# Minibinder design against a bacterial short-chain-enoyl-CoA hydratase

Target, bacterial short-chain-enoyl-CoA hydratase: MTTPEPTQPSTSWTAFTVETADHVATVTLTGPGKGNAMGPDFWSELPLIFRGLDADPDVRAVVLAGSGRNFSYGLDLPAMAGEFGAVLADKAQAGPRSTFHDLILRMQDAITAVAECRKPVIAAVQGWCIGGGVDLISAADIRYASADAQFSVREVKVAIVADMGSFARLPAIIGDGHLRELALTGKDVDAEYARRIGLVNDVLPDADAVLAHAYETAAQIAANPPLVVHGIKTVLDHGRRAAADESLRYVAAWNSAFLPSEDLTEAITAVFEKRPPQFRGA

Starting minibinder: SLSRKVKRLNPKAREELADDIEVEYEIHVQGGKEVDPDDYEALISFVEGEIELSQEELNEIIEGSPFPSVLLDFIEKLLSSGSSDLFDEDFDED

Structure prediction before any mutation:
Amino acid sequence: MTTPEPTQPSTSWTAFTVETADHVATVTLTGPGKGNAMGPDFWSELPLIFRGLDADPDVRAVVLAGSGRNFSYGLDLPAMAGEFGAVLADKAQAGPRSTFHDLILRMQDAITAVAECRKPVIAAVQGWCIGGGVDLISAADIRYASADAQFSVREVKVAIVADMGSFARLPAIIGDGHLRELALTGKDVDAEYARRIGLVNDVLPDADAVLAHAYETAAQIAANPPLVVHGIKTVLDHGRRAAADESLRYVAAWNSAFLPSEDLTEAITAVFEKRPPQFRGA
Amino acid sequence: SLSRKVKRLNPKAREELADDIEVEYEIHVQGGKEVDPDDYEALISFVEGEIELSQEELNEIIEGSPFPSVLLDFIEKLLSSGSSDLFDEDFDED
């Protein structure tokens, strides 16, 4: 007998499409921002989607993909500027900062819903995967990239300390030293570099090939006993979850105190004006 | 030539291409790449159909900055993928 979905299910999402076939769910980023930038609908819908997939007994594996030519440009800074407004005001004090801290925690919770999903998540990355995009795939279990993929822990270039999961999760994936180089420089790295440091498990020739490979892996996982697959994630995550939670709580507090800055205002302004920012250290 | 291929784009394809160029420009500038804003504006205006640039003029922009040449190579690869729905069927070749 079928069980109705929890809450008020929607057959359409704004920032995603979700399709299930043969025990594999495909979650595809669709915008509405260019390059699948992460706007308010992304942050509100992602946790609902993944908690639903977590609870769905028909789903045994999840493929996470980006529509179009790119996986994700990361945080949609212009679309999120209203969310930052009160905390960036000249006289903002504890009230706006407390609201902002809650916002950071909710955004972290959205990415954490991917990491804590009992179903393995395979990310298929093509094109650009920047900032929050890297935070998102760090929450996946397996990552594949097309040969044209480019990655950047880009937050430093927009005056943000990455706070959505990269610092909590990437040390176990690429090591502390590689993470520090990427995070401190904000530099772009290509797919072969990403494979060499362990950010991605393999590189395929193009976007269609990477998606097909992700489906092959998902099918293999879906053919295995679901309770054992969940057990593997649970055992591997043991101990790591507590450290990740501590890291996420600290960076949320850090950014609620220090992210509101003249440099963040400059970064936002520079995006709207389509020019390089001029940072002052304030 | 790239100049001829861009001239044959239908209005929907021009708008989508201009959007893609804008995003690539923003990503590279955010990443620290310097680009002459006049070169960027000329390129976007050309793709949108607001001005016309010969292949020679495009080559001069490319020779002046590696960033425009990366964008033009990207555009050329995209158009060479062979999608015929990108082009205006009534447009004559020069």
């Amino acid at each position: 007998m079928t069980t109705p979905e929890p809450t008020q299910p929607s057959t359409s999402w704004t920032a995603f499409t979700v399709e299930t076939a043969d025990h594999v769910a495909t979650v595809t980023l669709t915008g509405p921002g260019k390059g699948n930038a992460m706007g308010p609908d992304f942050w509100s819908e992602l946790p609902l989607i993944f908690r639903g997939l977590d609870a769905d007994p028909d789903v045994r594996a999840v493929v996470l993909a980006g529509s179009g030519r790119n996986f994700s440009y990361g945080l949609d800074l212009p679309a999120m500027a209203g969310e930052f407004g009160a905390v960036l005001a000249d006289k903002a004090q504890a009230g706006p900062r407390s609201t902002f801290h809650d916002l950071i925690l909710r955004m972290q919770d959205a990415i954490t819903a991917v990491a804590e999903c009992r179903k393995p998540v395979i990310a298929a990355v093509q094109g650009w995967c920047i900032g929050g995009g890297v935070d998102l795939i760090s929450a996946a279990d397996i990552r594949y990239a097309s040969a044209d993929a480019q990655f950047s822990v880009r937050e430093v270039k927009v005056a943000i300390v990455a706070d959505m999961g990269s610092f909590a999760r990437l040390p176990a994936i690429i090591g502390d030293g590689h993470l520090r180089e990427l995070a401190l420089t904000g530099k772009d790295v290509d797919a072969e570099y990403a494979r060499r440091i362990g950010l991605v498990n393999d590189v395929l020739p193009d976007a269609d090939a990477v998606l097909a490979h992700a489906y092959e892996t998902a099918a293999q996982i879906a053919a295995n006993p679901p309770l054992v697959v969940h057990g593997i994630k649970t055992v591997l995550d043991h101990g790591r979850r507590a450290a990740a939670d501590e890291s996420l709580r600290y960076v949320a507090a850090w950014n609620s105190a220090f992210l509101p800055s003249e440099d963040l205002t400059e970064a936002i302004t520079a995006v709207f004006e389509k020019r390089p920012p001029q940072f002052r250290g304030a | 030539s790239l100049s001829r291929k861009v001239k044959r784009l239908n209005p929907k394809a021009r708008e989508e291409l201009a959007d893609d160029i804008e995003v690539e420009y923003e990503i590279h500038v955010q990443g620290g790449k310097e680009v002459d804003p006049d070169d960027y504006e000329a390129l976007i205006s050309f793709v949108e159909g607001e001005i016309e640039l010969s292949q020679e003029e495009l080559n001069e922009i490319i020779e002046g900055s590696p960033f425009p040449s990366v964008l033009l190579d990207f555009i050329e690869k995209l158009l060479s993928s062979g999608s015929s729905d990108l082009f205006d069927e009534d447009f004559d070749e020069d």

All structures and binding outcomes described here were predicted by computation, and none was measured.

## Round 1: Ile27Val/Ala42Lys/Glu48Asn/Lys77Arg

Ile27, in binder helix 2, rested against target Tyr73, Trp128 and Ile130 and made a backbone hydrogen bond to target Arg154. Binder Ala42 and Glu48 in helix 3 and Lys77 in helix 5 had no lasting contact with the target. The variant ranked higher than the starting design and became the baseline.

Val27 kept the isoleucine's contacts, and the other new residues stayed off the interface. Binder Asp20 now met target Arg69 and binder Glu22 formed a salt bridge with target Lys34, while binder Glu24 lost its bridge to Arg69. A smaller branched side chain apparently sufficed for the hydrophobic patch, but the gain could not be assigned to any one change.

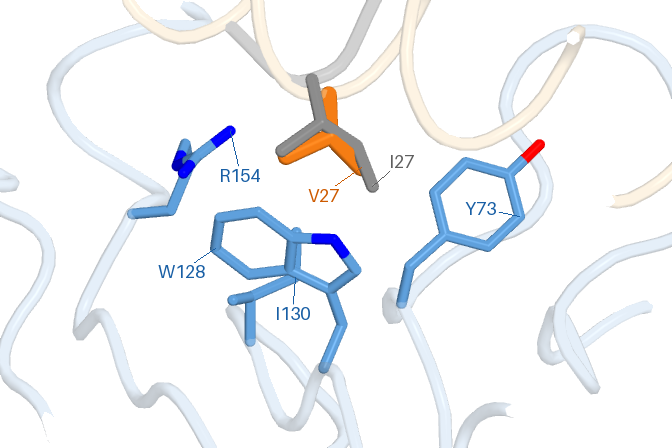
Ile27Val, with the old side chain in gray, the new one in orange, and target Tyr73, Trp128, Ile130 and Arg154 in blue. The close-ups each come from a single predicted structure, whose polar contacts are dashed; only those that persist from model to model count as bonds in the text.

## Round 2: Gly31Tyr

Gly31 in binder helix 2 only grazed target Arg154 and Lys157. With tyrosine there, the design was a far poorer predicted binder, and the baseline stood.

The variant could not be placed reliably on the target. Glycine has no side chain, so the likely explanation was that the helix ran too close to the target to admit an aromatic ring.

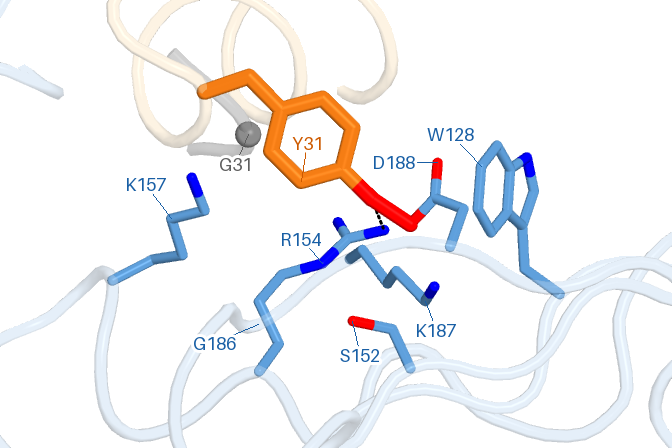
Gly31Tyr, with target residues including Trp128, Arg154, Lys157 and Asp188.

## Round 3: Asp39Gln

Asp39, in binder helix 3, made no persistent contact with the target. The change left the ranking about level and was not kept.

Gln39 also stayed off the interface, which probably explained why losing the charge mattered little. Contacts along helix 2 shifted both ways: binder Asp20, for example, left target Arg69 and formed a salt bridge with target Lys34.

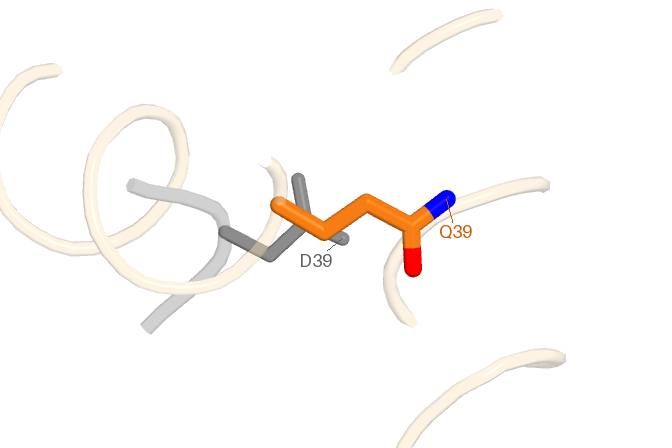
Asp39Gln, with no target residue near enough to be drawn.

## Round 4: Val23Gln/Val29Glu/Gln30Asp

In binder helix 2, Val23 lay against target Lys34 and Tyr73, and Val29 against target Lys274 and Arg275. Binder Gln30 touched target Arg154 and Val158 and hydrogen-bonded to the arginine. The variant came out behind in the prediction and was dropped.

Gln23 kept the valine's partners and added a hydrogen bond to target Tyr73. Glu29 and Asp30, however, only brushed the target, and binder Asp19 and Glu22 lost hold of target Lys34. Neither new acid formed a salt bridge despite basic neighbors, suggesting that reach and packing mattered more here than charge.

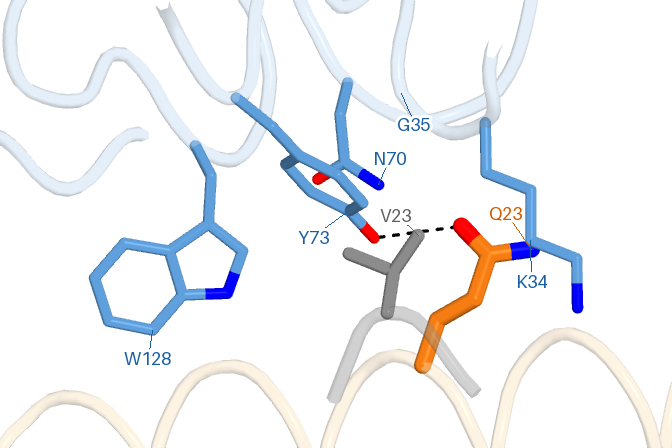
Val23Gln, with target Lys34, Gly35, Asn70, Tyr73 and Trp128.

## Round 5: Val27Trp/Val29Lys/Lys33Met

Binder Val27 occupied the patch formed by target Tyr73, Trp128 and Ile130, and Val29 touched target Lys274 and Arg275. Lys33, in the binder loop after helix 2, just reached target Pro276. This combination ranked far lower than the baseline and was discarded.

No dependable bound arrangement emerged. Tryptophan may have been too bulky for the patch, and Lys29 may have been repelled by the target's positive charges, but these effects were not separated.

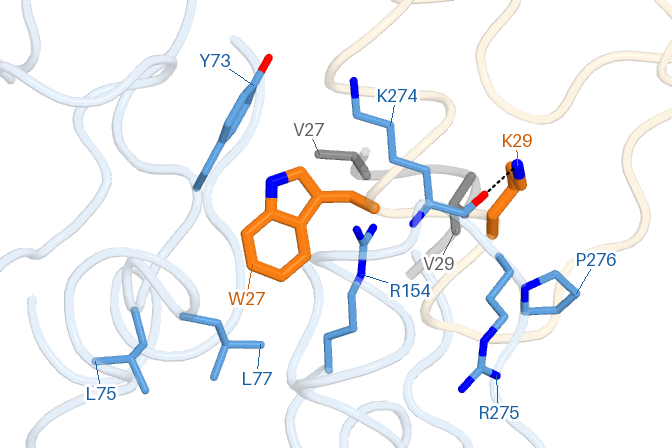
Val27Trp/Val29Lys, with target residues including Tyr73, Arg154, Lys274 and Arg275.

## Round 6: Gln30Tyr/Lys33Tyr/Glu34Phe/Tyr40Lys

Binder Gln30 engaged target Arg154 and Val158. In the binder loop, Glu34 leaned on target Pro276 and Lys33 skimmed it, while Tyr40 of binder helix 3 lay against target Lys274. The prediction put the variant far behind, so the baseline remained.

Its position on the target was too uncertain to assign contacts. The new aromatic rings could have crowded the interface, and Lys40 would have set a positive charge beside target Lys274.

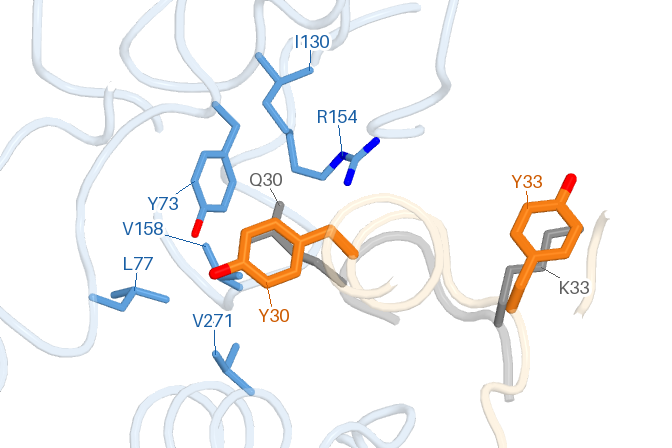
Gln30Tyr/Lys33Tyr, with the variant laid onto the earlier design's pose, near target Tyr73, Arg154, Val158 and Val271.

## Round 7: Val23Ile

Binder Val23 sat against target Lys34 and Tyr73. Isoleucine ranked about the same, and valine was retained.

Ile23 touched only target Lys34. Binder Glu26 lost its salt bridge with target Lys274, and binder Val29 lost contact with target Arg275. The site seemed to tolerate an extra methyl group without profiting from it.

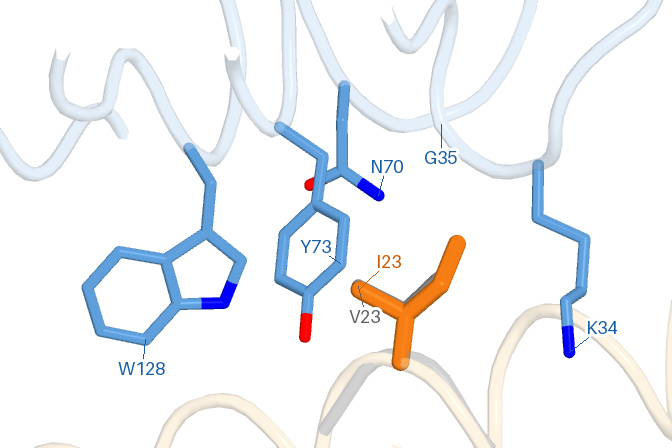
Val23Ile, with target Lys34, Gly35, Asn70, Tyr73 and Trp128.

## Round 8: Val27Glu

Binder Val27 covered target Tyr73, Trp128 and Ile130, with its backbone bonded to target Arg154. This change alone made a far poorer predicted binder and was not carried forward.

The modelling gave no trustworthy complex. Pressing a carboxylate against largely nonpolar side chains strips away its water with little compensation, which probably outweighed any attraction to nearby Arg154.

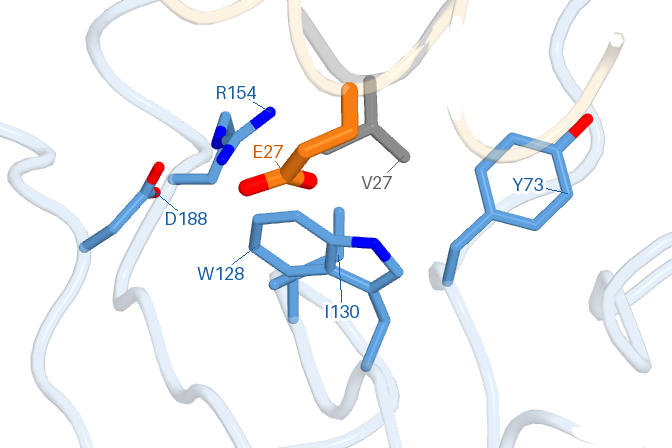
Val27Glu, with the variant laid onto the earlier design's pose, near target Tyr73, Trp128, Ile130 and Arg154.

## Round 9: Glu24Leu/Lys33Ile/Val35Gln

Glu24 in binder helix 2 hydrogen-bonded to target Trp128. Of the binder loop residues, Lys33 had only glancing contact with target Pro276, and Val35 had no regular partner on the target. The variant ranked far lower and was set aside.

No binding mode could be assigned with confidence. Leucine's side chain cannot accept a hydrogen bond or pair with nearby target Arg69, making it a plausible cause, although the loop changes may have contributed.

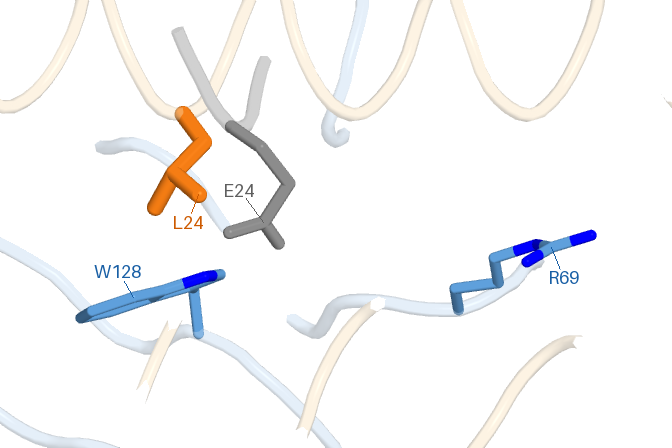
Glu24Leu, with target Arg69 and Trp128.

## Round 10: Leu79Lys

Leu79, in binder helix 5, had no sustained contact with the target. The lysine variant came out ahead in the prediction and became the baseline.

Lys79 had no such contact either, so the contacts did not explain the gain. An indirect effect on the binder's fold or net charge was possible.

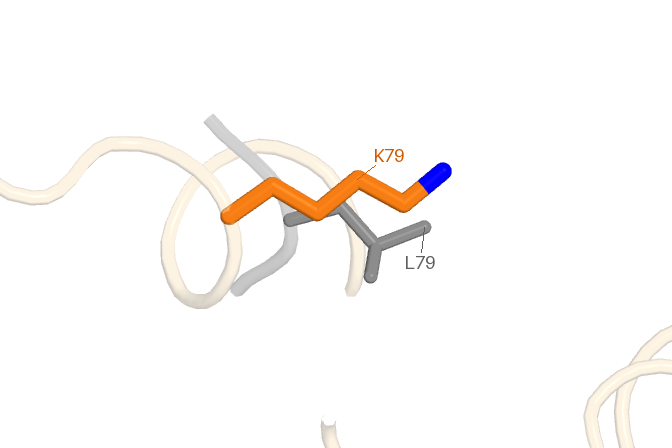
Leu79Lys, with no target residue near enough to be drawn.

## Round 11: Val23Ile/Glu24Trp/Val27Glu/Val70Asp

Binder Val23 touched target Lys34 and Tyr73, and Val27 filled the hydrophobic patch. In this baseline, binder Glu24 formed a salt bridge with target Arg69 as well as its hydrogen bond to target Trp128. Val70 in binder helix 5 lightly touched the same arginine. The result was a far poorer predicted binder, and none of the changes was kept.

The variant found no reliable placement. Val27Glu could have accounted for this, since it had been very damaging alone, whereas Val23Ile had been neutral. Any added cost of Trp24 or Asp70 was hidden.

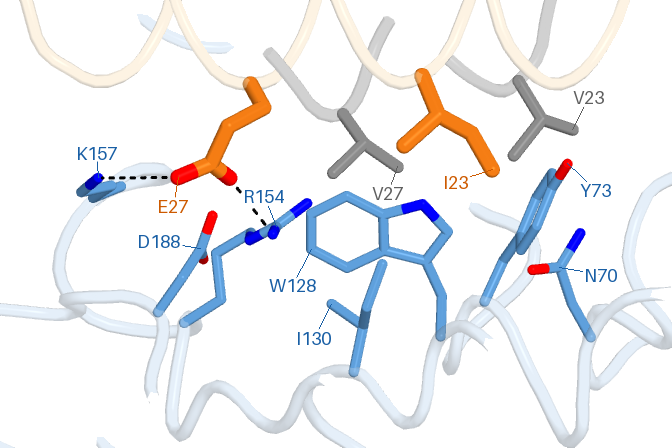
Val23Ile/Val27Glu, with target residues including Tyr73, Trp128, Ile130 and Arg154.

## Round 12: Ser3Leu/Pro68Arg/Phe74Tyr

Ser3 in binder helix 1, and Pro68 and Phe74 in helix 5, all lacked stable contact with the target. Together the changes ranked higher and entered the baseline.

The new residues did not engage the target themselves. Elsewhere, binder Lys33 gained a salt bridge with target Asp188, and binder Arg77, introduced in round 1, settled against target Gly68 and Arg69. Binder Val29 lost contact with target Lys274. Replacing a proline may have altered how helix 5 sat, but no change was tested alone.

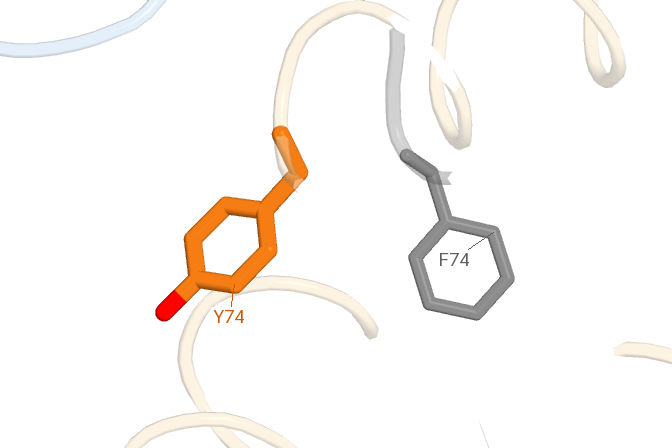
Phe74Tyr, with the old binder laid onto the new pose and no target residue near enough to be drawn.

## Round 13: Asp20Glu/Glu22Asp/Val23Ile/Gln30Ser

Along binder helix 2, Asp20 touched target Arg69, Glu22 formed salt bridges with target Lys34 and Lys274, Val23 met target Lys34 and Tyr73, and Gln30 engaged target Arg154 and Val158. The variant came out far behind in the prediction, leaving the baseline in place.

Glu20 and Ile23 kept the same partners. Asp22 held its salt bridges and Ser30 its hydrogen bond to target Arg154, but both shorter side chains lost their packing, and binder Arg77 left target Gly68. This suggested that polar bonds alone could not replace a close fit, though the modest contact losses only partly explained so large a drop.

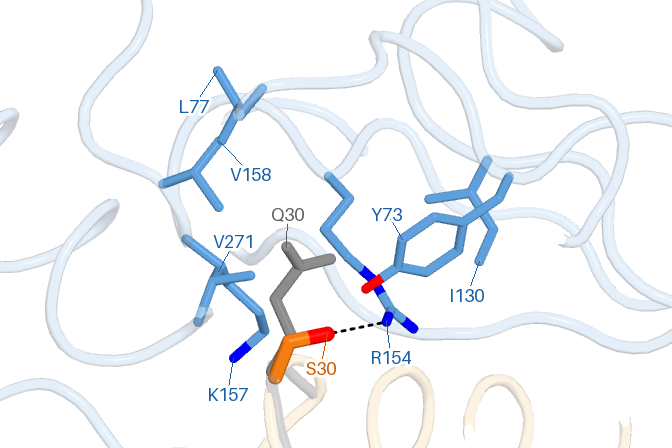
Gln30Ser, with target residues including Arg154, Lys157, Val158 and Val271.

## Round 14: Asp19Glu/Gln30Asp/Ser69Glu/Val70Glu

In binder helix 2, Asp19 lay against target Lys34, and Gln30 against target Arg154 and Val158. In helix 5, Val70 rested on target Arg69, which binder Ser69 only grazed. The design ranked far lower and was not adopted.

No credible bound structure was obtained. Asp30 had fitted loosely in round 4 and may have done so again. Whatever attraction the new helix 5 acids had for target Arg69, it did not rescue the combination.

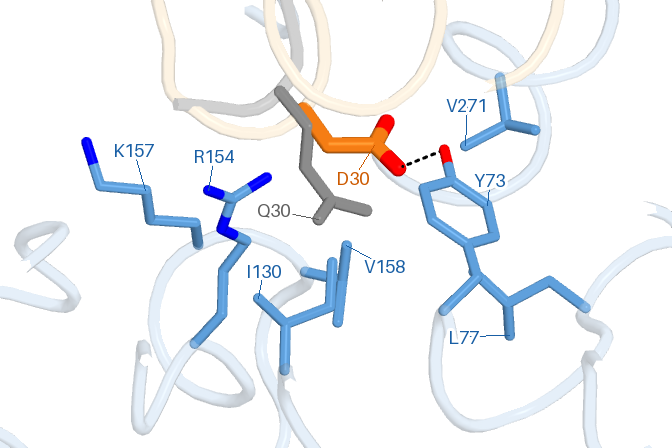
Gln30Asp, with target residues including Arg154, Lys157, Val158 and Val271.

## The final design

The best design was the baseline from round 12: SLLRKVKRLNPKAREELADDIEVEYEVHVQGGKEVDPDDYEKLISFVNGEIELSQEELNEIIEGSPFRSVLLDYIERLKSSGSSDLFDEDFDED

It carried Ser3Leu/Ile27Val/Ala42Lys/Glu48Asn/Pro68Arg/Phe74Tyr/Lys77Arg/Leu79Lys. It was a far better predicted binder than the starting design, and its interface was modelled with confidence. Among the changed residues, only Val27 and Arg77 made lasting contact with the target, so much of the gain may have been indirect.

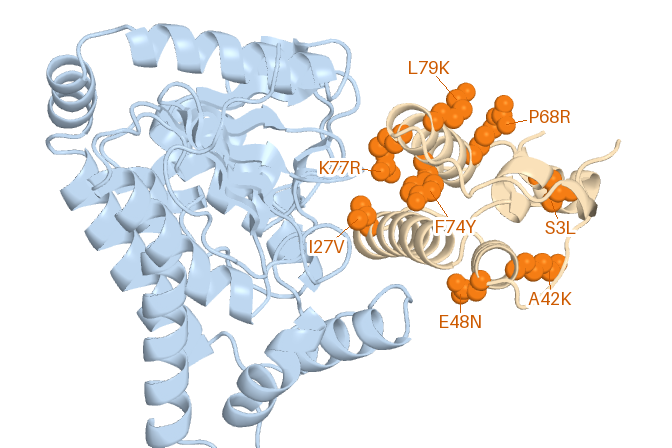
The whole final complex, with the target in pale blue, the binder in pale orange, and side chains that differ from the start as orange spheres.

## What this target wants from a binder

The predictions favored an interface carried by binder helix 2, with a branched hydrophobic residue at position 27, valine or isoleucine, on target Tyr73, Trp128 and Ile130. Either residue also served at binder position 23, beside target Lys34. Gln30 combined a hydrogen bond to target Arg154 with packing against it and target Val158. Every variant replacing it ranked lower, although each carried other changes too.

Around this center, the favored design matched the target's basic residues with acids. Binder Glu22 and Glu26 paired with target Lys34 and Lys274, and binder Glu24 and Asp73 with target Arg69. Glu24 and Glu26 also hydrogen-bonded to target Trp128 and Tyr73, respectively. At the edges, binder Tyr25, Val29 and Tyr40 covered the target loop from Lys274 to Pro276, binder Lys33 paired with target Asp188, and binder Val70 and Arg77 lay against target Arg69.

The clearest things to avoid, each predicted to be very costly on its own, were glutamate at binder position 27 and tyrosine in place of Gly31. With less certainty, because the changes came in groups, the predictions also disfavored tryptophan at binder position 27, hydrophobic replacements for Glu24 or Lys33, charges at position 29, and shorter side chains at positions 22 and 30.